Designing a minibinder against a bacterial nicotinate-nucleotide adenylyltransferase

The binder covers a mixed surface of helices and loops on its target, a probable nicotinate-nucleotide adenylyltransferase from bacteria. Hydrophobic and aromatic side chains lie there among charged ones and stretches of exposed backbone. The binder itself is a helical protein of 85 residues.

Target sequence: MKLAILGGSFNPLHIGHAMLADVIIREMHYDKVLFIPTFKPPHKEITAKITTEQRVEIVRRFCEAVGDGKFELETCEVDRGGISYTVDTLEYIIEKYKDELEGKPALLMGEEIAAEFSKWKSPDVIAAKADLIVVPRYPDVYGNSIRAGNSAIPVTNIKNNPTGSYLGDFRATFNPKKFPYPHKFLDIPILTISSTEIRARIAAGRSFKYLIPKVVYEYIEEAQLYR

Starting binder sequence: MSEPEEFLAFVRGELAALRRRFGRFRTEEAFEKYKKGYRFRVRIMLAQAMPEEAEALQREVDRMLEEVLAEFRPDLRRRLRRAGQ

Predicted starting complex, target first:
């Protein structure tokens, strides 16, 4: 079984996560994607006003409704508690699936996260035990506005996206010199979607349904999350 | 505005930005590859977010994408003529 790992705060899980997982199954031929909610990220706090249990419930409902059994919730970081170090998660997953694994599990990481990979706990161990897949970040091309407080137009910081745009041969400008580990790069056009932007839309009473899987949208409305 | 209308407005905005960046595509093949990828991602997006409206909205997006391609081709030809001078 070829296994892929997608970690994150999932605050909330959105179409970008769903698209990535689908590409991993369909185009990279993995058999399963583990969605692993972070309990306490090493370098910052989760800023949303929903509980860890609600973040897990978002992921549970998504994995149960989508992926035809190929998307699975893994709660190991929440169960372990403490700071969520990827090396600990990776070692746990390898041991848990040791009799089923074909090769190394894939570890998916966003381009901005990959830029900080050398600062992670035990990056050499992670690189030796996982196949690293870097996912490009595309700018939100709507966001030429410097201010979007009372606007339907998303606010973006054009200066924070030196890697390019959603456009074809300008996809990510990921710099291999800053990431000296063996990796694959996902060179596909994906929509730029941000959990931070989604939370801002919800708080402002703006439309967000098309940015979120239907089952996640229903839970957000049911529990009145992020309001 | 309805959720389908909000989605189509979102797509129109993205395609407007794409039109402003035609110059970043050096060949029609590169643009077609992008177009196919975008179309596929919209299909996943709609299946995940708005499954009841997905087929109708996908047809609208497909129509919009063909319009953009029809605009891209003459833009590319003009750029190639200038590069050949």
């Amino acid at each position: 079984m070829k296994l892929a790992i997608l970690g994150g705060s999932f605050n909330p899980l959105h179409i970008g996560h769903a698209m990535l997982a689908d590409v991993i199954i369909r185009e990279m031929h993995y058999d399963k994607v583990l969605f692993i909610p972070t309990f306490k990220p090493p370098h910052k706090e989760i800023t949303a006003k929903i509980t860890t249990e609600q973040r897990v419930e978002i992921v549970r409902r998504f994995c149960e409704a989508v992926g035809d059994g190929k998307f699975e919730l893994e709660t190991c970081e929440v169960d372990r508690g403490g700071i969520s170090y990827t090396v600990d998660t990776l070692e746990y997953i390898i041991e848990k699936y040791k009799d089923e694994l074909e090769g190394k599990p894939a570890l998916l990481m966003g381009e901005e996260i990959a830029a900080e990979f050398s600062k992670w706990k035990s990056p050499d161990v992670i690189a030796a035990k996982a196949d690293l897949i870097v996912v490009p970040r595309y700018p939100d091309v709507y966001g030429n506005s410097i201010r979007a407080g009372n606007s339907a137009i998303p606010v973006t910081n054009i200066k924070n996206n030196p890697t390019g745009s959603y456009l074809g041969d300008f996809r990510a400008t990921f710099n291999p010199k800053k990431f000296p580990y063996p990796h694959k790069f996902l060179d596909i056009p994906i929509l730029t979607i941000s959990s931070t932007e989604i939370r801002a839309r919800i708080a402002a009473g703006r439309s967000f349904k098309y940015l979120i899987p239907k089952v996640v949208y229903e839970y957000i409305e049911e529990a009145q999350l992020y309001r | 505005m309805s959720e389908p209308e909000e989605f189509l407005a979102f797509v129109r905005g993205e395609l407007a930005a794409l039109r402003r960046r035609f110059g970043r595509f050096r060949t029609e093949e590169a643009f077609e590859k992008y177009k196919k990828g975008y179309r596929f991602r919209v299909r996943i997006m709609l299946a995940q977010a708005m499954p009841e409206e997905a087929e109708a909205l996908q047809r609208e997006v497909d129509r919009m994408l063909e319009e953009v391609l029809a605009e891209f081709r003459p833009d590319l030809r003009r750029r190639l003529r200038r590069a050949g001078q």

Every structure and outcome here reflects how a prediction model sees the interface, and none comes from an experiment. Each step mutates the baseline, meaning the best design so far, and is judged against it.

Q: What happens with E3Q, near the start of the binder's first helix?

A: The mutation is predicted to be harmful. Binder Glu3 hydrogen-bonds to target Ser207 and rests against Lys209, whereas with Gln3 the model cannot place the binder reliably. Glutamine keeps the size of glutamate but drops its charge, so a negative charge beside that lysine may help locate the helix. The baseline stays.

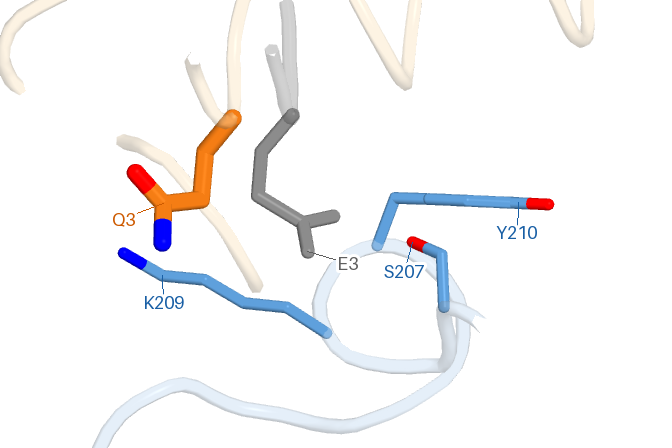
E3Q near target Ser207, Lys209 and Tyr210, with the old side chain in gray, the new one in orange and target residues in blue. Each close-up shows one of several predicted models, with close polar atoms joined by dashes; the discussion ignores those that don't recur across predictions.

Q: How do L18F and R21Y, two aromatic substitutions in the first helix, fare together?

A: The pair is predicted to be neutral. Neither Leu18 nor Arg21 has a consistent contact with the target beforehand. Afterward the binder shifts, Phe18 grazes target Tyr166, and Tyr21 lies against target Leu167. These contacts bring no net gain, and neither mutation is kept.

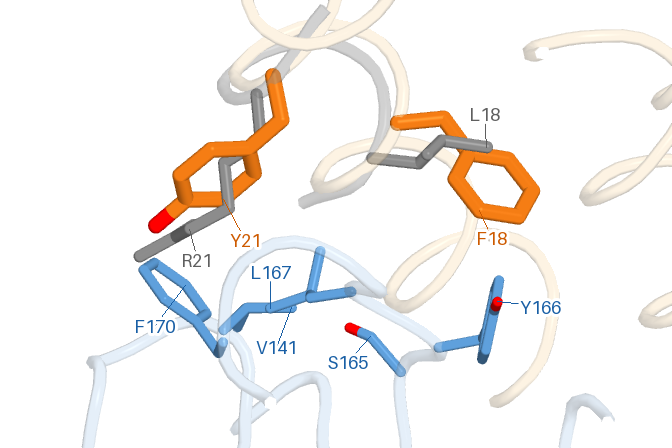
L18F and R21Y, with target Val141, Tyr166 and Leu167 nearby.

Q: What does E6N do, a turn along the helix from Glu3?

A: This design is predicted to bind better. Binder Glu6 simply leans on target Ser207, while Asn6 keeps that contact and adds a hydrogen bond as the binder repositions. The shorter amide, able to donate or accept a hydrogen bond, plausibly fits the serine better. E6N joins the baseline.

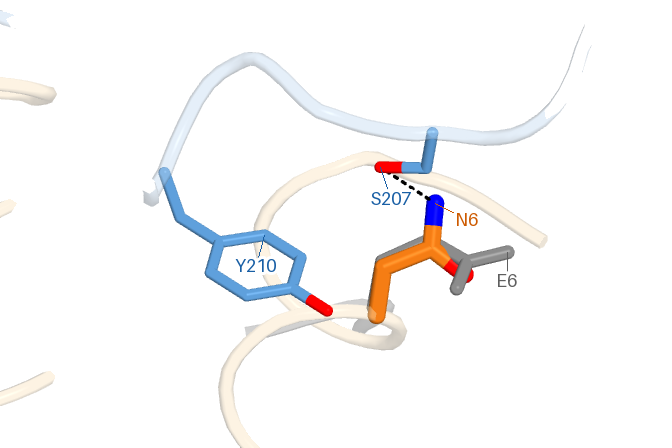
E6N beside target Ser207 and Tyr210.

Q: How does the same substitution fare in the middle of the first helix, as E14N?

A: The calculation disfavors it. Binder Glu14 lies against target Tyr142 and shares a hydrogen bond with it that involves the backbone. Asn14 loses both interactions and only brushes target Val141 in a shifted complex. It may be too short for this loop, and it is also less comfortable in a helix. Glu14 stays.

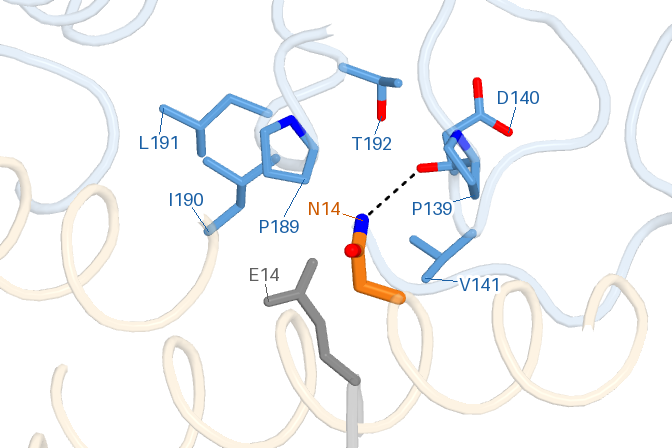
E14N near target Asp140, Val141 and Leu191.

Q: And what about E14Q?

A: This one is predicted to be harmless, though no improvement. The binder moves again and the Tyr142 contacts again disappear, leaving Gln14 in faint contact with target Asp140, Val141, Gly143 and Leu191. Since both amides lose the hydrogen bond and the charge, the difference between them more likely lies in length or helix preference. The baseline is unchanged.

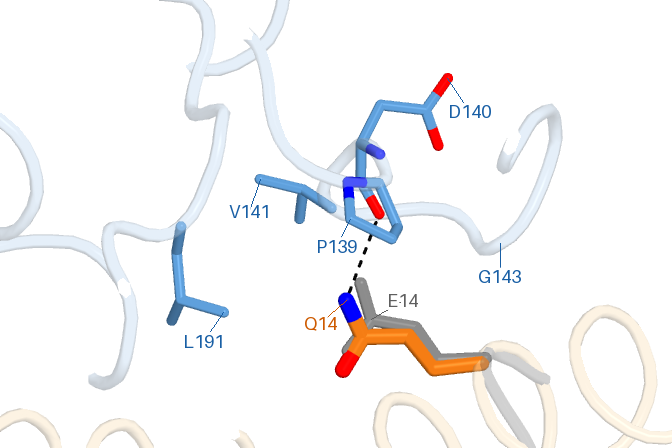
E14Q near target Asp140, Val141, Gly143 and Leu191, with the old binder laid onto the new pose.

Q: What follows from Y34F, which removes a hydroxyl group in the binder's second helix?

A: The calculation favors it. Binder Tyr34 has no lasting contact with the target, but Phe34 settles against target Leu167, and its backbone hydrogen-bonds to that of Tyr166. In this arrangement, a ring without a hydroxyl may sit more easily beside the leucine. The backbone bond probably reflects placement, since tyrosine has the same backbone. Y34F is carried forward.

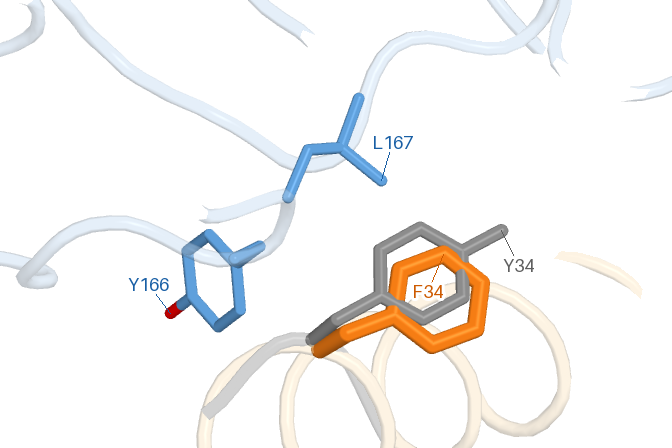
Y34F beside target Tyr166 and Leu167, with the old binder laid onto the new pose.

Q: What is the effect of combining E3L in the first helix with F34R in the second?

A: The combination is predicted to be strongly deleterious. Binder Glu3 had engaged target Ser207 and Lys209, and Phe34 had engaged Tyr166 and Leu167. Now no dependable binding arrangement emerges. One mutation removes a charge, echoing E3Q, and the other puts a charge on a hydrophobic contact, but their shares of the damage cannot be separated. Both are discarded.

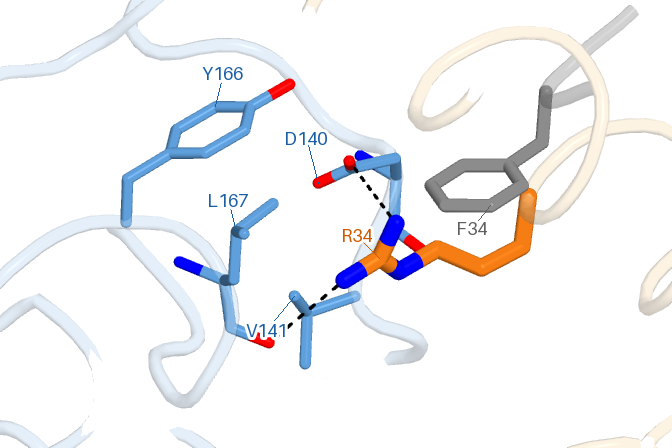
F34R, one of this step's two mutations, near target Val141, Tyr166 and Leu167.

Q: How do two arginines in the second helix, K33R and A49R, affect the design?

A: Together they are predicted to be beneficial. Binder Lys33 only skims target Ser165 and Tyr166. Arg33 instead forms a salt bridge with target Asp187 and hydrogen-bonds to Tyr138 and the backbone of Phe170. At the other end of the helix, Ala49 rests on target Tyr210. Arg49 keeps that contact, extends along Lys209 and Lys214, and hydrogen-bonds to the backbone of Lys209 and Ile212.

Arginine's long reach and several hydrogen-bond donors seem to suit both sites, even with the positive charge of Lys209 close to Arg49, though neither mutation can be credited alone. The binder also resettles. Its Glu3 leaves target Ser207 for a salt bridge with Lys209 and a hydrogen bond to Tyr210, and its Asn6 no longer rests on Ser207. Both arginines enter the baseline.

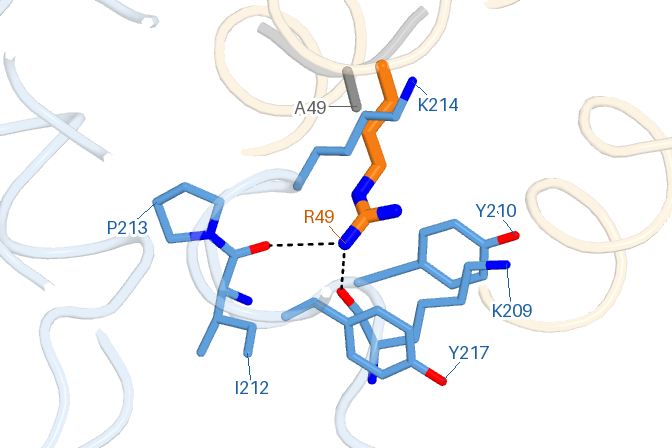
A49R near target Lys209, Tyr210, Ile212 and Lys214, with the old binder laid onto the new pose.

Q: What happens if F34Y now restores the original tyrosine?

A: The reversal is predicted to be neutral. In the current baseline, binder Phe34 sits against target Val141, Phe170 and Leu191. Tyr34 keeps the valine and leucine contacts, while both it and binder Phe25 lose touch with Phe170. The earlier advantage of phenylalanine thus appears to depend on surroundings that have since changed. Phe34 stays.

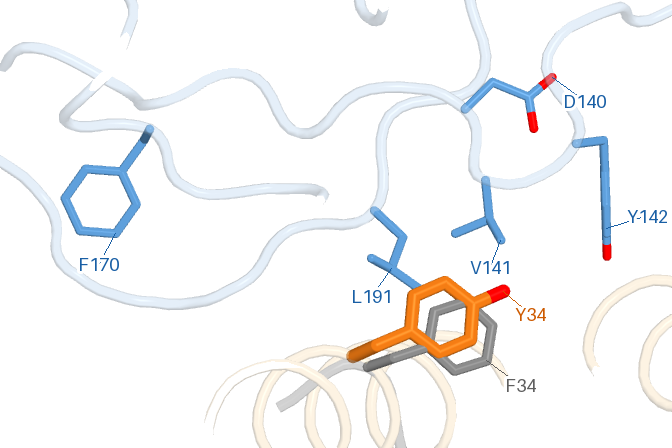
F34Y among target Val141, Phe170 and Leu191.

Q: What does F40A do in the middle of the second helix?

A: The design is predicted to bind much worse. Binder Phe40 spreads across Met19, Asp22 and Val23 on a target helix, whereas Ala40 hardly reaches Met19. A methyl group cannot cover what the ring does, which suggests that burying this largely hydrophobic patch matters a great deal. The mutation is dropped.

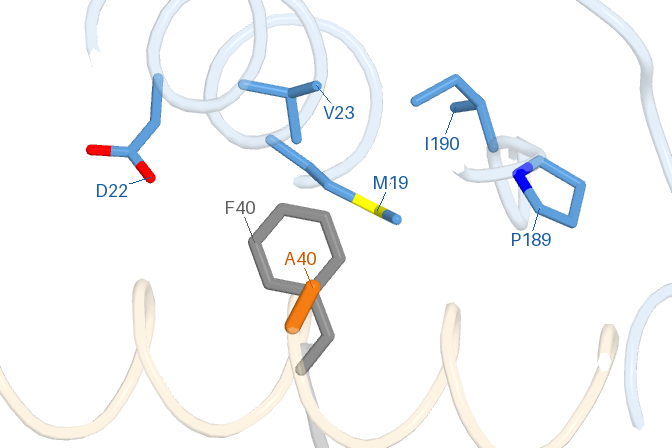
F40A facing target Met19, Asp22 and Val23.

Q: How does A30I, early in the second helix, compare with the baseline?

A: It is predicted to be harmless, with no clear benefit. Binder Ala30 touches target Asp169, and the larger Ile30 reaches Phe170 as well. Meanwhile binder Phe25 loses its own contact with Phe170, so one hydrophobic contact may simply replace another. Ala30 is retained.

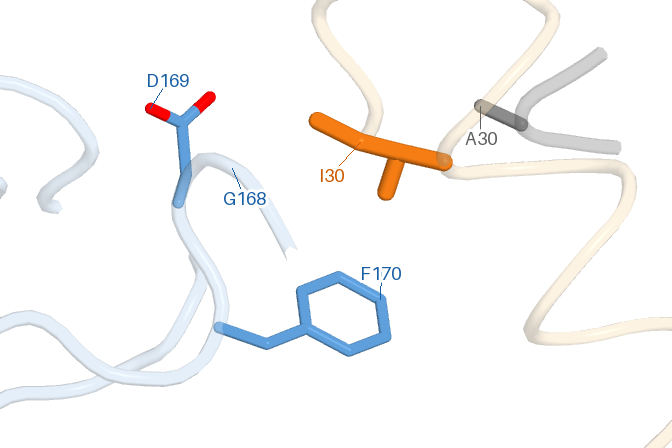
A30I beside target Asp169 and Phe170.

Q: What comes of pairing F7L in the first helix with F40E in the second?

A: The pair is disfavored by the calculation. Binder Leu7 rests on target Tyr210, as Phe7 did. Glu40 gives up the ring's contacts with target Met19, Asp22 and Val23, gaining a salt bridge to Arg26 but sitting near the negative charge of Asp22. The binder shifts, and its Ala17 leaves target Tyr142. Given F40A, the missing ring at position 40 is a likely cause, although F7L may contribute. Neither is kept.

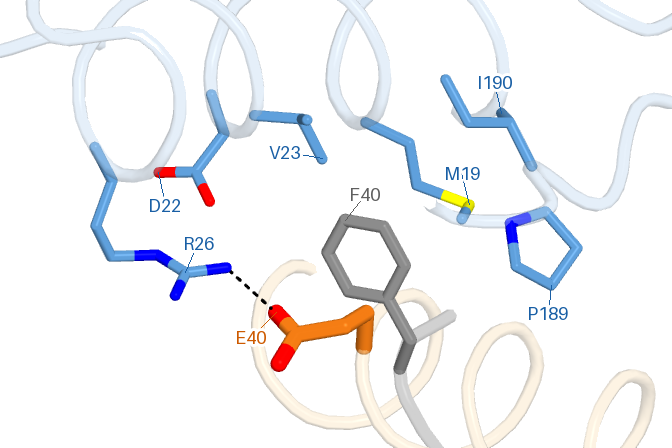
F40E, one of this step's two mutations, near target Met19, Asp22, Val23 and Arg26.

Q: What about R43W, a turn beyond Phe40?

A: This mutation is predicted to be very harmful. Binder Arg43 forms a salt bridge with target Asp22, despite the nearby positive charge of target Arg26. Trp43 finds no stable partner. As the binder moves, its Arg33 loses target Tyr138 and Asp187, and its Phe34 loses Leu191. New contacts, including a salt bridge from binder Glu14 to target Arg201, do not compensate. The pairing with Asp22 probably helps hold the whole helix in register, and Arg43 stays.

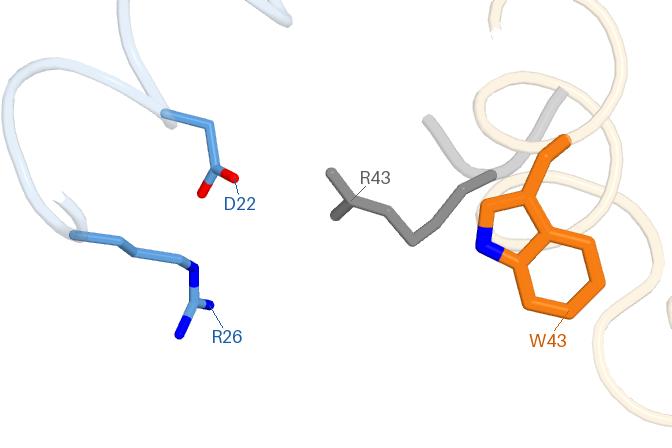
R43W near target Asp22 and Arg26.

Q: How does R21L, late in the first helix, fare?

A: Its predicted effect is neutral. In the current baseline, binder Arg21 lies along target Tyr142 and hydrogen-bonds to its backbone. Leu21 trades this for a hydrophobic contact with target Val141, while binder Arg33 gains contacts with target Phe170 and the like-charged Arg171. The exchanges seem to balance, and the baseline stands.

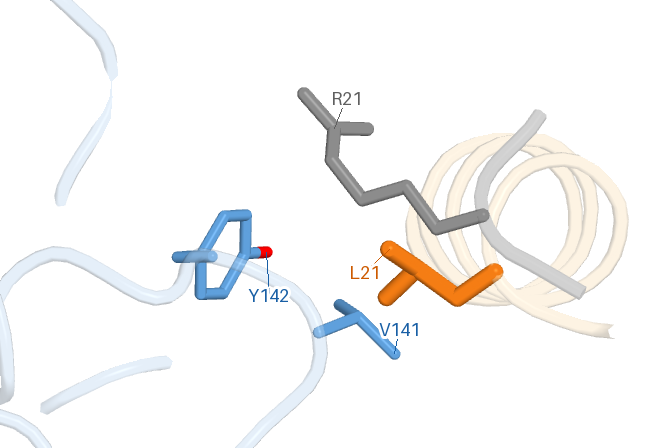
R21L beside target Val141 and Tyr142.

Q: What results from F25L, in the loop between the first two helices, together with R41L in the second helix?

A: The pair is predicted to be deleterious. Binder Leu25 keeps the contact Phe25 had with target Phe170 and adds Leu167. Arg41 lies against target Ile15 and Met19, while Leu41 keeps Ile15 and swaps Met19 for Ile193. These local changes do not explain the result well. However, the binder shifts, separating its Arg33 from target Tyr138 and Asp187 and its Ala17 from Tyr142. Those losses may outweigh new contacts such as the Glu14 salt bridge to target Arg201. Neither mutation can be blamed alone, and both are dropped.

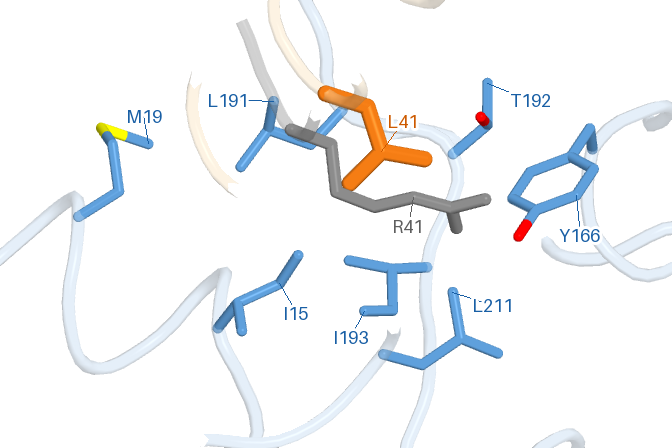
R41L, one of this step's two mutations, near target Ile15, Met19 and Ile193.

The best design overall carries E6N, K33R, Y34F and A49R. It is predicted to bind far better than the starting design, and its interface is modelled with confidence.

Final binder sequence: MSEPENFLAFVRGELAALRRRFGRFRTEEAFERFKKGYRFRVRIMLAQRMPEEAEALQREVDRMLEEVLAEFRPDLRRRLRRAGQ

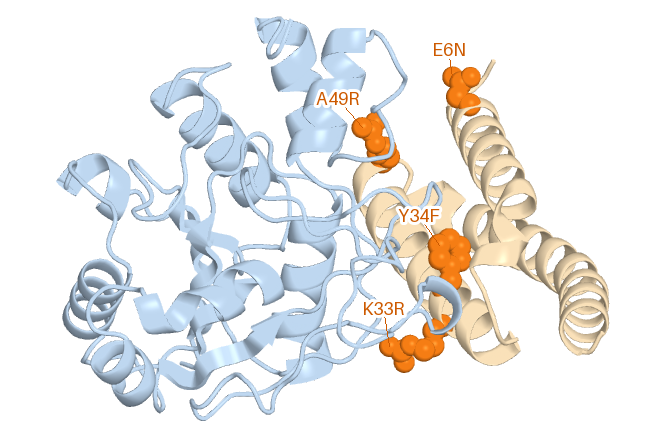
The whole final complex, with the target in pale blue, the binder in pale orange and side chains that differ from the start as orange spheres.

For this target, the predictions favor hydrophobic cover held in place by polar anchors. The clearest preferences are a large hydrophobic side chain at binder position 40, over target Met19 and Val23, and a positive one at 43, opposite Asp22. Either phenylalanine or tyrosine at 34 suits target Val141 and Leu191. Binder Phe7, Phe10 and Met45 gather around target Tyr210, and Arg41 and Ile44 cover Ile15 and Met19, though none of these is tested alone.

The calculations also favor glutamate at binder position 3, beside target Lys209, and the pair of arginines at 33 and 49, which reach target Asp187 and exposed backbone. Asn6 helps when introduced, although its contact does not persist. Positions 21 and 30 tolerate hydrophobic replacements without gain, and 14 accepts glutamate or glutamine. The predictions argue against neutralizing Glu3, putting asparagine at 14, removing the ring at 40, replacing Arg43 with tryptophan, or making changes that pull Arg33 away from its partners.